Mutating a minibinder against a Ligilactobacillus minor capsid protein

The target was a minor capsid protein from Ligilactobacillus, or possibly one domain of it. Its site combined the face of a helix with nearby strands and loops, and presented aromatic, polar and acidic side chains. The binder was an 80-residue minibinder that met this surface with its first and third helices.

Target sequence: MIDLEERLQEAITSANLDLPTELYSGYLSGLDTPELRLMLLPGSQTIEEDMVGNKTRQFLAEVRMRDDDESRIQDTLYKIASFLDSEAFNLQSGNSSFTFTDLTITDFPHLIYADEGGKLIYTLDFSLTVDTYANGKD

Starting binder: SEEAEKRAKLYEVLKRAFGLRRKLKKMRRGEELTEEEREEFLEDLEFVEEVAEENPELLDDWRYDEIAFVLEKARKAASQ

Predicted complex (target, then binder):
């Protein structure tokens, strides 16, 4: 079992970013504000594979935030984006299921939903590139 | 409102400064920028510089030191 999402959630939570709420994995529930969620999207793209089955894989991920305070959303996701984009950013698997190679943020955090009740949702979308190994079981 | 316009301008500055930082990272890694990326880099640099000069109160924003560092590196890269 690849532990990429767990390590990613731990890295953001441990970065001392003064987040206004806890970061949980999964979909936004729509019950709370502020609400902050991380999701590693299902599936991956194999970029390269060697003759023994070691792979370079790309995963898509998102951090979404729901709130009625747009400044708080923008500040929070900016801090997370800056942390993820830092030169020092690294992830280390706890069960040797992956080796982290890169994280790419393609878009600055942006609005994806607004309702008439004043609730807003922003998303921070990014990809992670990792190496996985043929004798690593998922 | 004037406050809403300033907030929108600040957010745009942060967005463009983020783009500059990413292009600077590519350059430090030895990657070449495309002509389109180079044009965007120069446009974003000019925008961020102009907004910072016209809005000195943004210098008190908690994020300004990061923006100032990015601007310094971007100006150096553009002059070479």

All structures and binding outcomes here were computed by a prediction model, and none was measured experimentally. Each variant was compared with the working design, meaning the best one up to that point. Mutations always refer to the binder.

The first variant was Lys25→Glu. In the first helix, Lys25 formed a salt bridge with the target's Asp85, hydrogen bonded to its backbone and rested against Glu87. The modelled interaction got far weaker, and the starting design was kept. No reliable binding pose emerged, probably because the mutation replaced an attraction with a negative charge beside two acidic target residues.

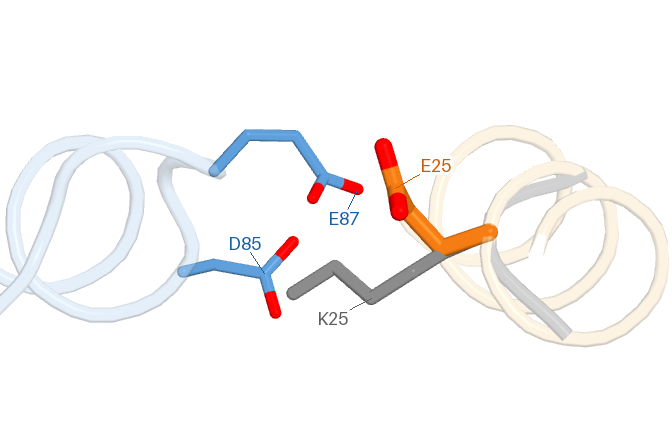
Lys25→Glu overlaid on the earlier design's pose near Asp85 and Glu87, with the old side chain in gray, the new one in orange and target residues in blue. Dashes in these pictures mark polar contacts in a single prediction; the text follows the consensus of the predictions, so the two can differ.

Tyr11→Trp changed a first-helix residue that lay against the target's Gln74 and Phe108 and hydrogen bonded to the backbone of Pro109. Predicted affinity increased, making this the working design. Tryptophan gave up the hydrogen bond but packed against Gln74, Tyr78, Phe108, Pro109 and Tyr122. Covering this largely aromatic patch with a broader ring was apparently worth more than the bond.

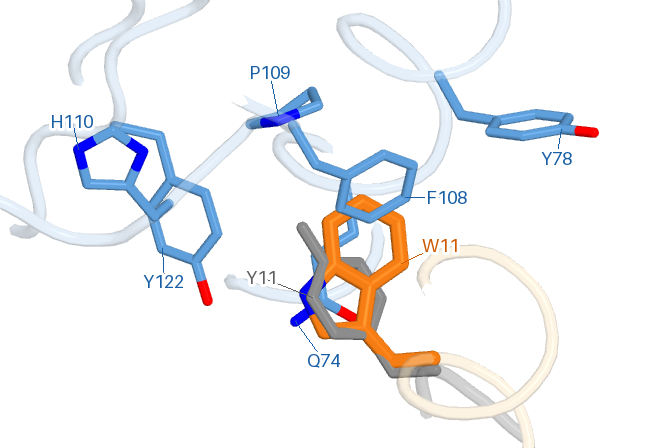
Tyr11→Trp among the target's Gln74, Tyr78, Phe108, Pro109, His110 and Tyr122.

Phe18→Leu came further along the same helix, where the ring contacted the target's Ala81, Asp85, Ile105 and Phe108. The result was a predicted loss. Leucine touched Tyr78, Asp85 and Phe108 but missed Ala81 and Ile105, which suggested a poorer fit. A new hydrogen bond from the binder's Arg21 to the backbone of target Ser82 did not compensate.

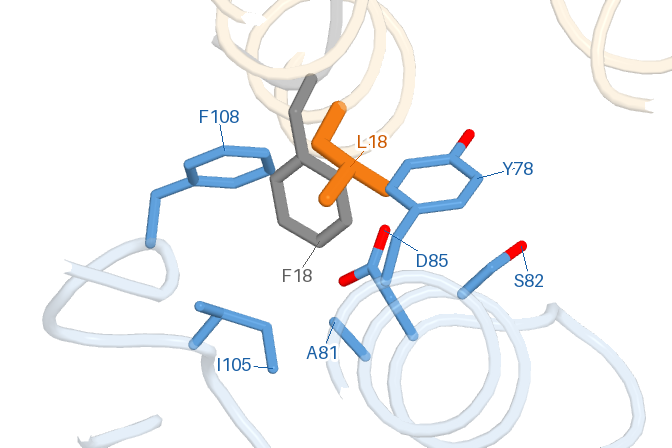
Leucine replacing Phe18 near the target's Ala81, Asp85, Ile105 and Phe108.

Phe18→Val put a small, branched side chain in place of that same ring. The variant was inferior by the score. Valine reached only Ile105 and Phe108, and was probably too short to span the gap to the target's helix.

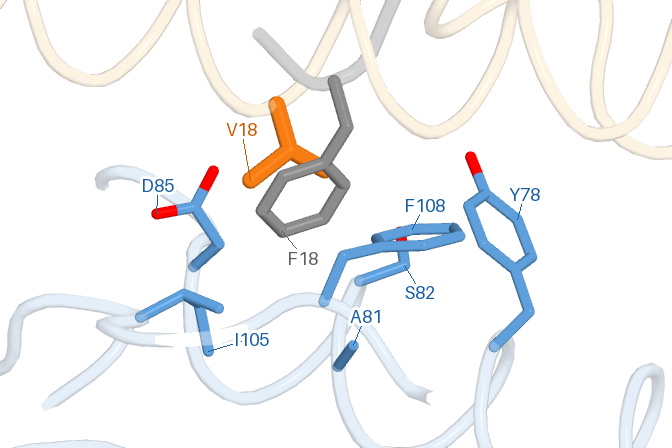
Phe18→Val, shown with Ala81, Asp85, Ile105 and Phe108 of the target.

Leu14→Ala trimmed a first-helix side chain that leaned on the target's Tyr78. Predicted affinity was essentially unchanged, so leucine stayed. Alanine still touched Tyr78, implying that the rest of the leucine had added little.

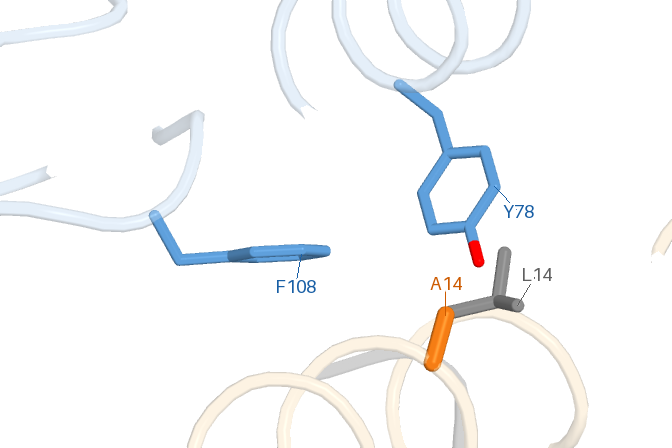
Leu14→Ala beside the target's Tyr78 and Phe108.

Arg7→Gln, near the start of the first helix, replaced a residue hydrogen bonded to the target's Ser71. The modelled interaction held about level, and the mutation was not adopted. Glutamine found no lasting partner, and the binder's Trp62 lost contact with target Lys79. Both interactions seemed dispensable in this design.

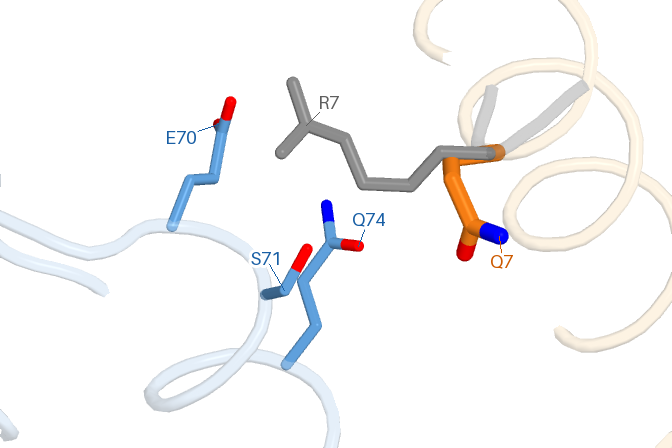
Arg7→Gln near Glu70, Ser71 and Gln74 on the target.

Leu14→Pro and Phe18→Ile together changed the leucine on the target's Tyr78 and the ring between Ala81 and Phe108. A large predicted loss followed, with no credible pose. Proline lacks the backbone NH that a helix needs for hydrogen bonding and may have distorted the binding face, although this variant could not separate its effect from that of isoleucine.

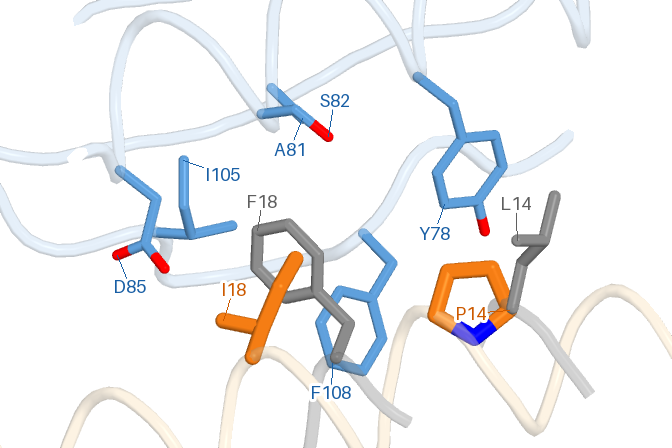
Leu14→Pro and Phe18→Ile facing the target's Tyr78, Ala81, Asp85, Ile105 and Phe108.

Arg7→Phe and Leu14→Gln altered the residues touching the target's Ser71 and Tyr78, respectively. Predicted affinity decreased. Phe7 packed against Ser71 and Gln74, and Gln14 remained on Tyr78, but the binder's Trp11 lost touch with that tyrosine. A greasy ring on polar residues or a polar amide on an aromatic one could each have been a mismatch.

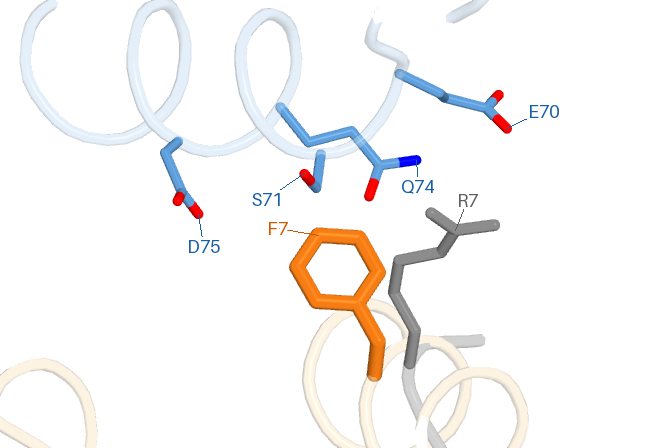
The Arg7→Phe mutation with the target's Glu70, Ser71, Gln74 and Asp75.

Phe18→Ile was then made alone, again replacing the ring that touched the target's Ala81, Asp85, Ile105 and Phe108. The modelled interaction got weaker. Isoleucine retained only Phe108. As with leucine and valine, hydrophobicity apparently could not substitute for the reach of a flat ring. This loss was milder than that of the earlier pair, suggesting that proline had added damage of its own.

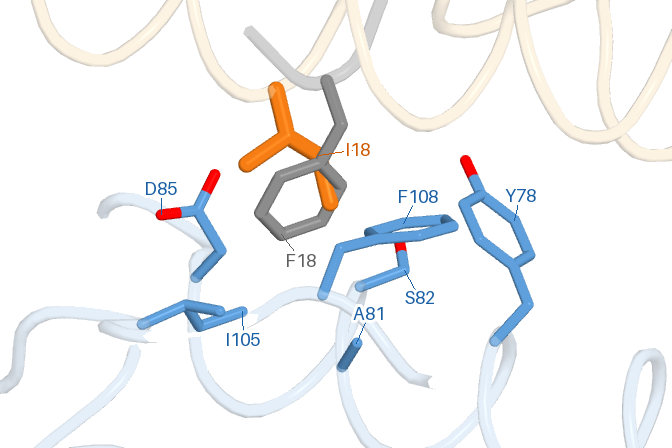
Phe18→Ile next to the target's Ala81, Asp85, Ile105 and Phe108.

Leu14→Thr was combined with Glu66→Phe in the third helix. Leu14 rested on the target's Tyr78, while Glu66 only grazed Tyr78 and Ser82 in this model. The variant was far inferior by the score and yielded no dependable pose. Threonine is a poor helix former, and phenylalanine brought bulk without hydrogen bonding groups, but neither could be singled out.

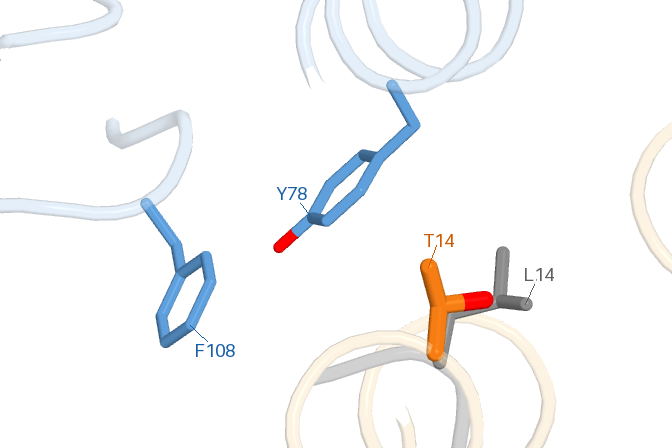
The Leu14→Thr mutation near the target's Tyr78 and Phe108.

Arg22→Lys exchanged one positive side chain for another in the first helix, where arginine hydrogen bonded to the backbone of target Ile105. There was no appreciable predicted change, and arginine stayed. Lysine made the same bond, so the guanidinium group seemed unnecessary. The binder's Arg63 also gained a backbone hydrogen bond with target Tyr78, without evident benefit.

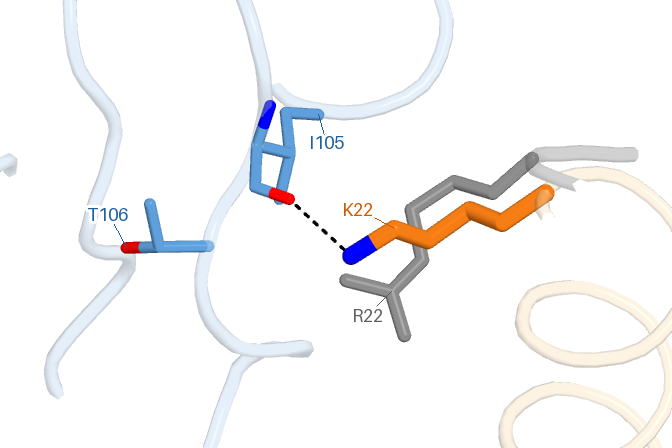
Arg22→Lys alongside the target's Ile105 and Thr106.

Arg21→Phe replaced the neighboring residue, which formed a salt bridge with the target's Asp85. This brought a predicted loss. Phenylalanine only brushed the aspartate, and the likely cost was the missing charge pair.

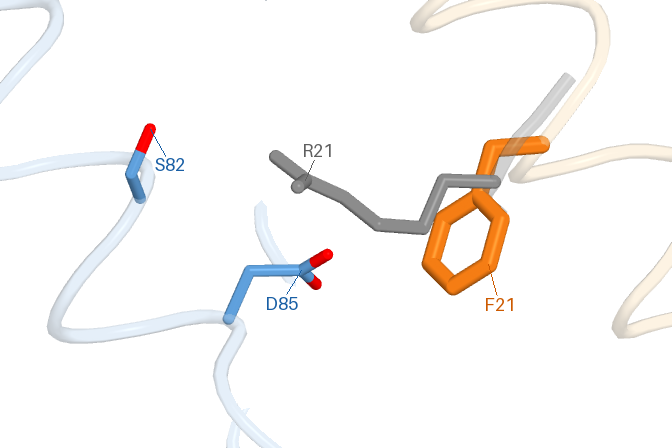
Arg21→Phe opposite the target's Ser82 and Asp85.

Arg22→Gln put a neutral amide at the position bonded to the backbone of target Ile105. The modelled interaction got stronger, and the variant became the working design. Glutamine preserved that bond, while the binder's Lys25 recovered a hydrogen bond to the backbone of target Asp85 that had lapsed since the starting model. Perhaps a shorter, uncharged donor suited this position better than arginine or lysine because it eased the crowding of positive charges around Arg21 and Lys25.

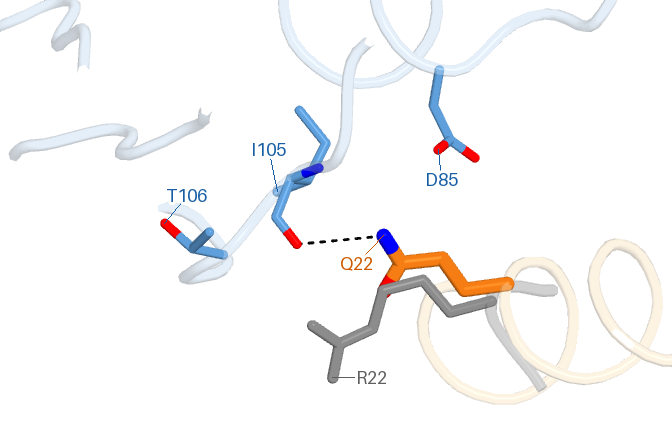
Arg22→Gln with Asp85, Ile105 and Thr106 of the target.

Lys15→Trp changed a first-helix residue lying against the target's Phe108. Predicted affinity went down. Tryptophan also packed against Phe108, but the binder's Phe18 lost contact with target Ala81. The bulky ring may have shifted its neighbors without finding any new surface to cover.

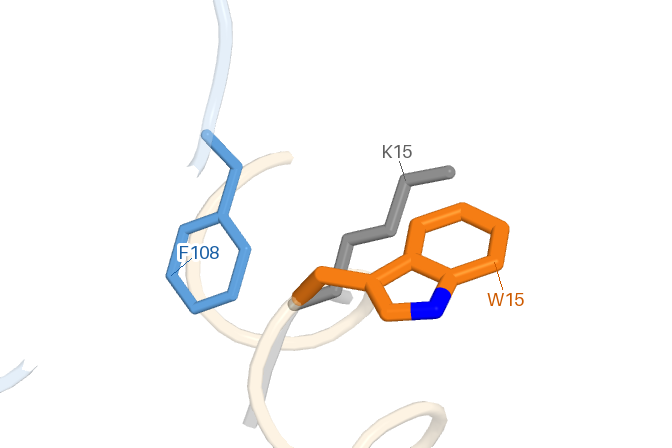
Lys15→Trp beside the target's Phe108.

Leu14→Ala was tried again, now with Gln22 present and leucine still on the target's Tyr78. It was about equal by the score and was not kept. Alanine maintained the contact, and the binder's Trp62 picked up target Asp75. Once more, leucine seemed to offer little beyond a methyl group.

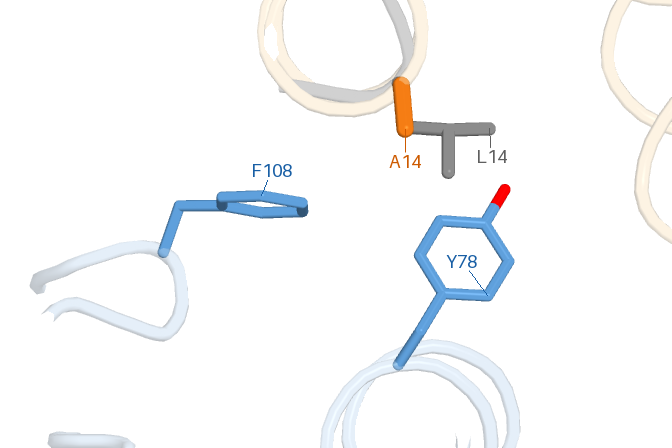
Leu14→Ala in the Gln22 design, near the target's Tyr78 and Phe108.

Arg29→Gly removed a side chain at the end of the first helix that formed a salt bridge with the target's Asp102. Predicted affinity hardly moved, so the working design stood. Glycine made no persistent contact, and the binder's Phe18 slipped off target Ala81. The peripheral salt bridge probably contributed little. The same slip had accompanied Lys15→Trp, so it was unlikely to explain that loss by itself.

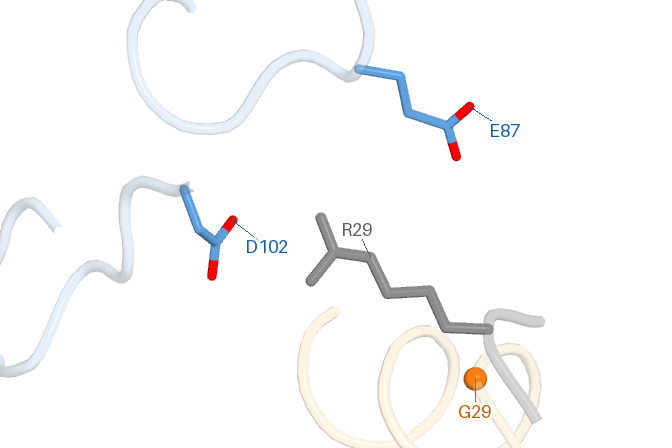
Arg29→Gly near the target's Glu87 and Asp102.

Leu14→Phe and Arg63→Val changed two residues touching the target's Tyr78. Arg63, in the third helix, also formed a salt bridge with Asp75. The pair gave a predicted gain and was carried forward. Phe14 packed against Tyr78, while Val63 had no regular target contact. The binder's Arg7 now paired with Asp75 and hydrogen bonded to the backbone of Ser71, and its Trp62 touched Asp75. Meanwhile, Trp11 left Tyr78 and Arg29 left Asp102. Aromatic packing may have helped, as may freeing Asp75 for new partners, but neither mutation was tested alone.

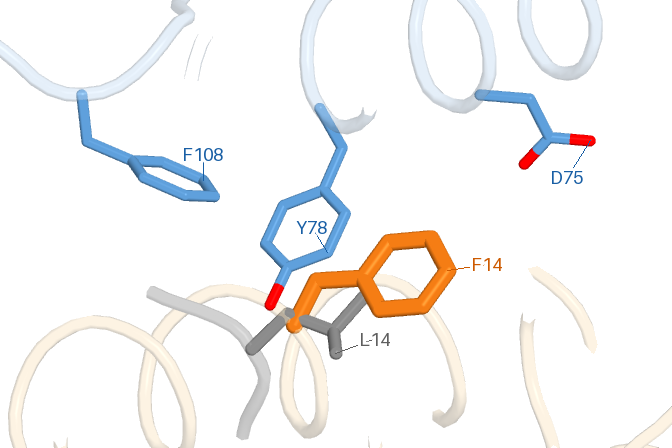
The Leu14→Phe mutation with the target's Asp75, Tyr78 and Phe108.

Glu66→Asp shortened a third-helix side chain that by now hydrogen bonded to the target's Tyr78 and Ser82 and packed against the tyrosine. The modelled interaction weakened. Aspartate kept the hydrogen bonds but not the packing, so glutamate's extra methylene probably mattered, as might its greater preference for helices.

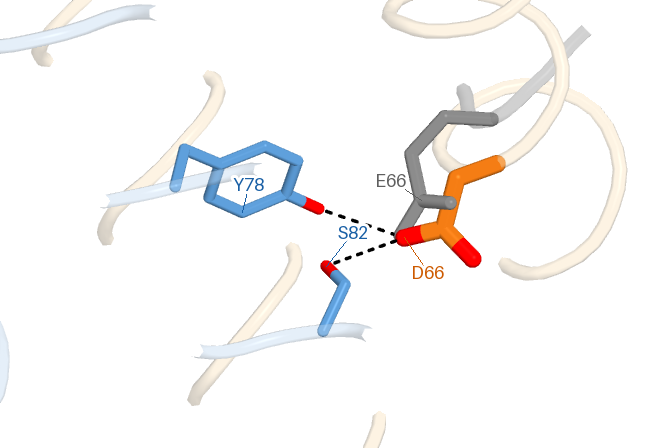
Glu66→Asp facing the target's Tyr78 and Ser82.

Ala17→Val enlarged a first-helix residue that made only glancing contact with the target's Tyr78. It proved superior by the score and became the working design. Valine touched Tyr78 just as lightly, so the contacts did not explain the gain.

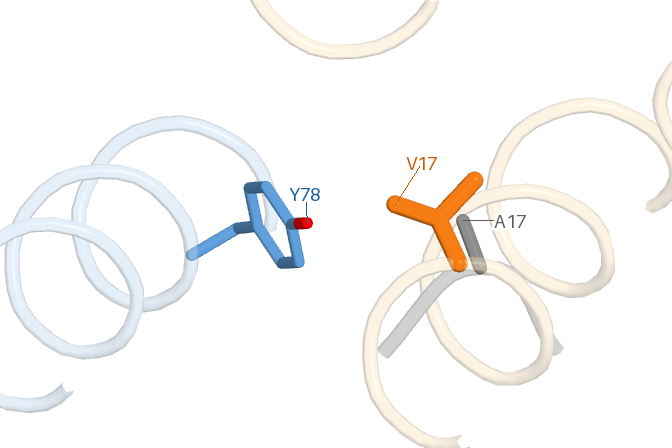
Ala17→Val near the target's Tyr78.

That last variant was the best overall, carrying Tyr11→Trp, Leu14→Phe, Ala17→Val, Arg22→Gln and Arg63→Val. It was far superior to the starting design by the score, and its interface was predicted with confidence. In this model the binder's Gln22 hydrogen bonded to target Asp85 instead of Ile105.

Final binder: SEEAEKRAKLWEVFKRVFGLRQKLKKMRRGEELTEEEREEFLEDLEFVEEVAEENPELLDDWVYDEIAFVLEKARKAASQ

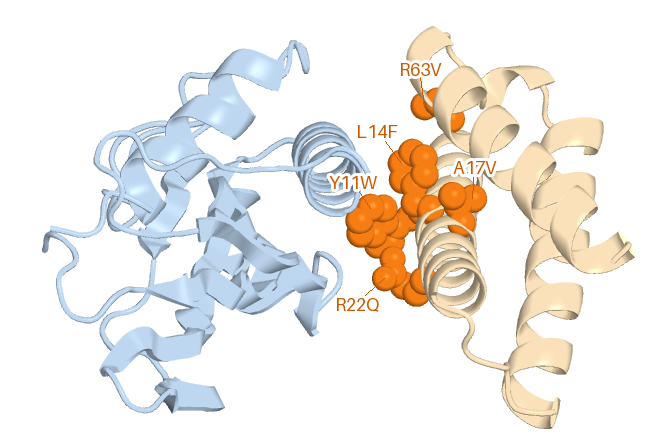
The final complex, with the target in pale blue, the binder in pale orange and side chains that differ from the start as orange spheres.

For this target, the predictions favored an aromatic center on the binder's first helix. Trp11 covered the target's Gln74, Phe108, Pro109 and Tyr122, while Phe18 reached from Tyr78 and Ala81 across to Ile105 and Phe108. Position 14, on Tyr78, tolerated alanine and took phenylalanine as part of a favorable pair. Valine was preferred to alanine at 17.

Around the target's Asp85 and Glu87, the predictions favored positive side chains at binder positions 21 and 25, with neutral glutamine at 22 and Arg28 left in place opposite Glu87. On the third helix, Trp62, never mutated, lay along the target's Asp75, Tyr78 and Lys79, and position 66 preferred glutamate to aspartate for meeting Tyr78 and Ser82. Arg29 appeared dispensable, as did Arg7 before it paired with Asp75.

The changes to avoid, by these predictions, were a negative charge at 25, phenylalanine at 21, smaller aliphatic residues at 18 and tryptophan at 15. Proline, threonine or glutamine at 14 and phenylalanine at 7 or 66 also warranted caution, though each was seen only within an unfavorable pair.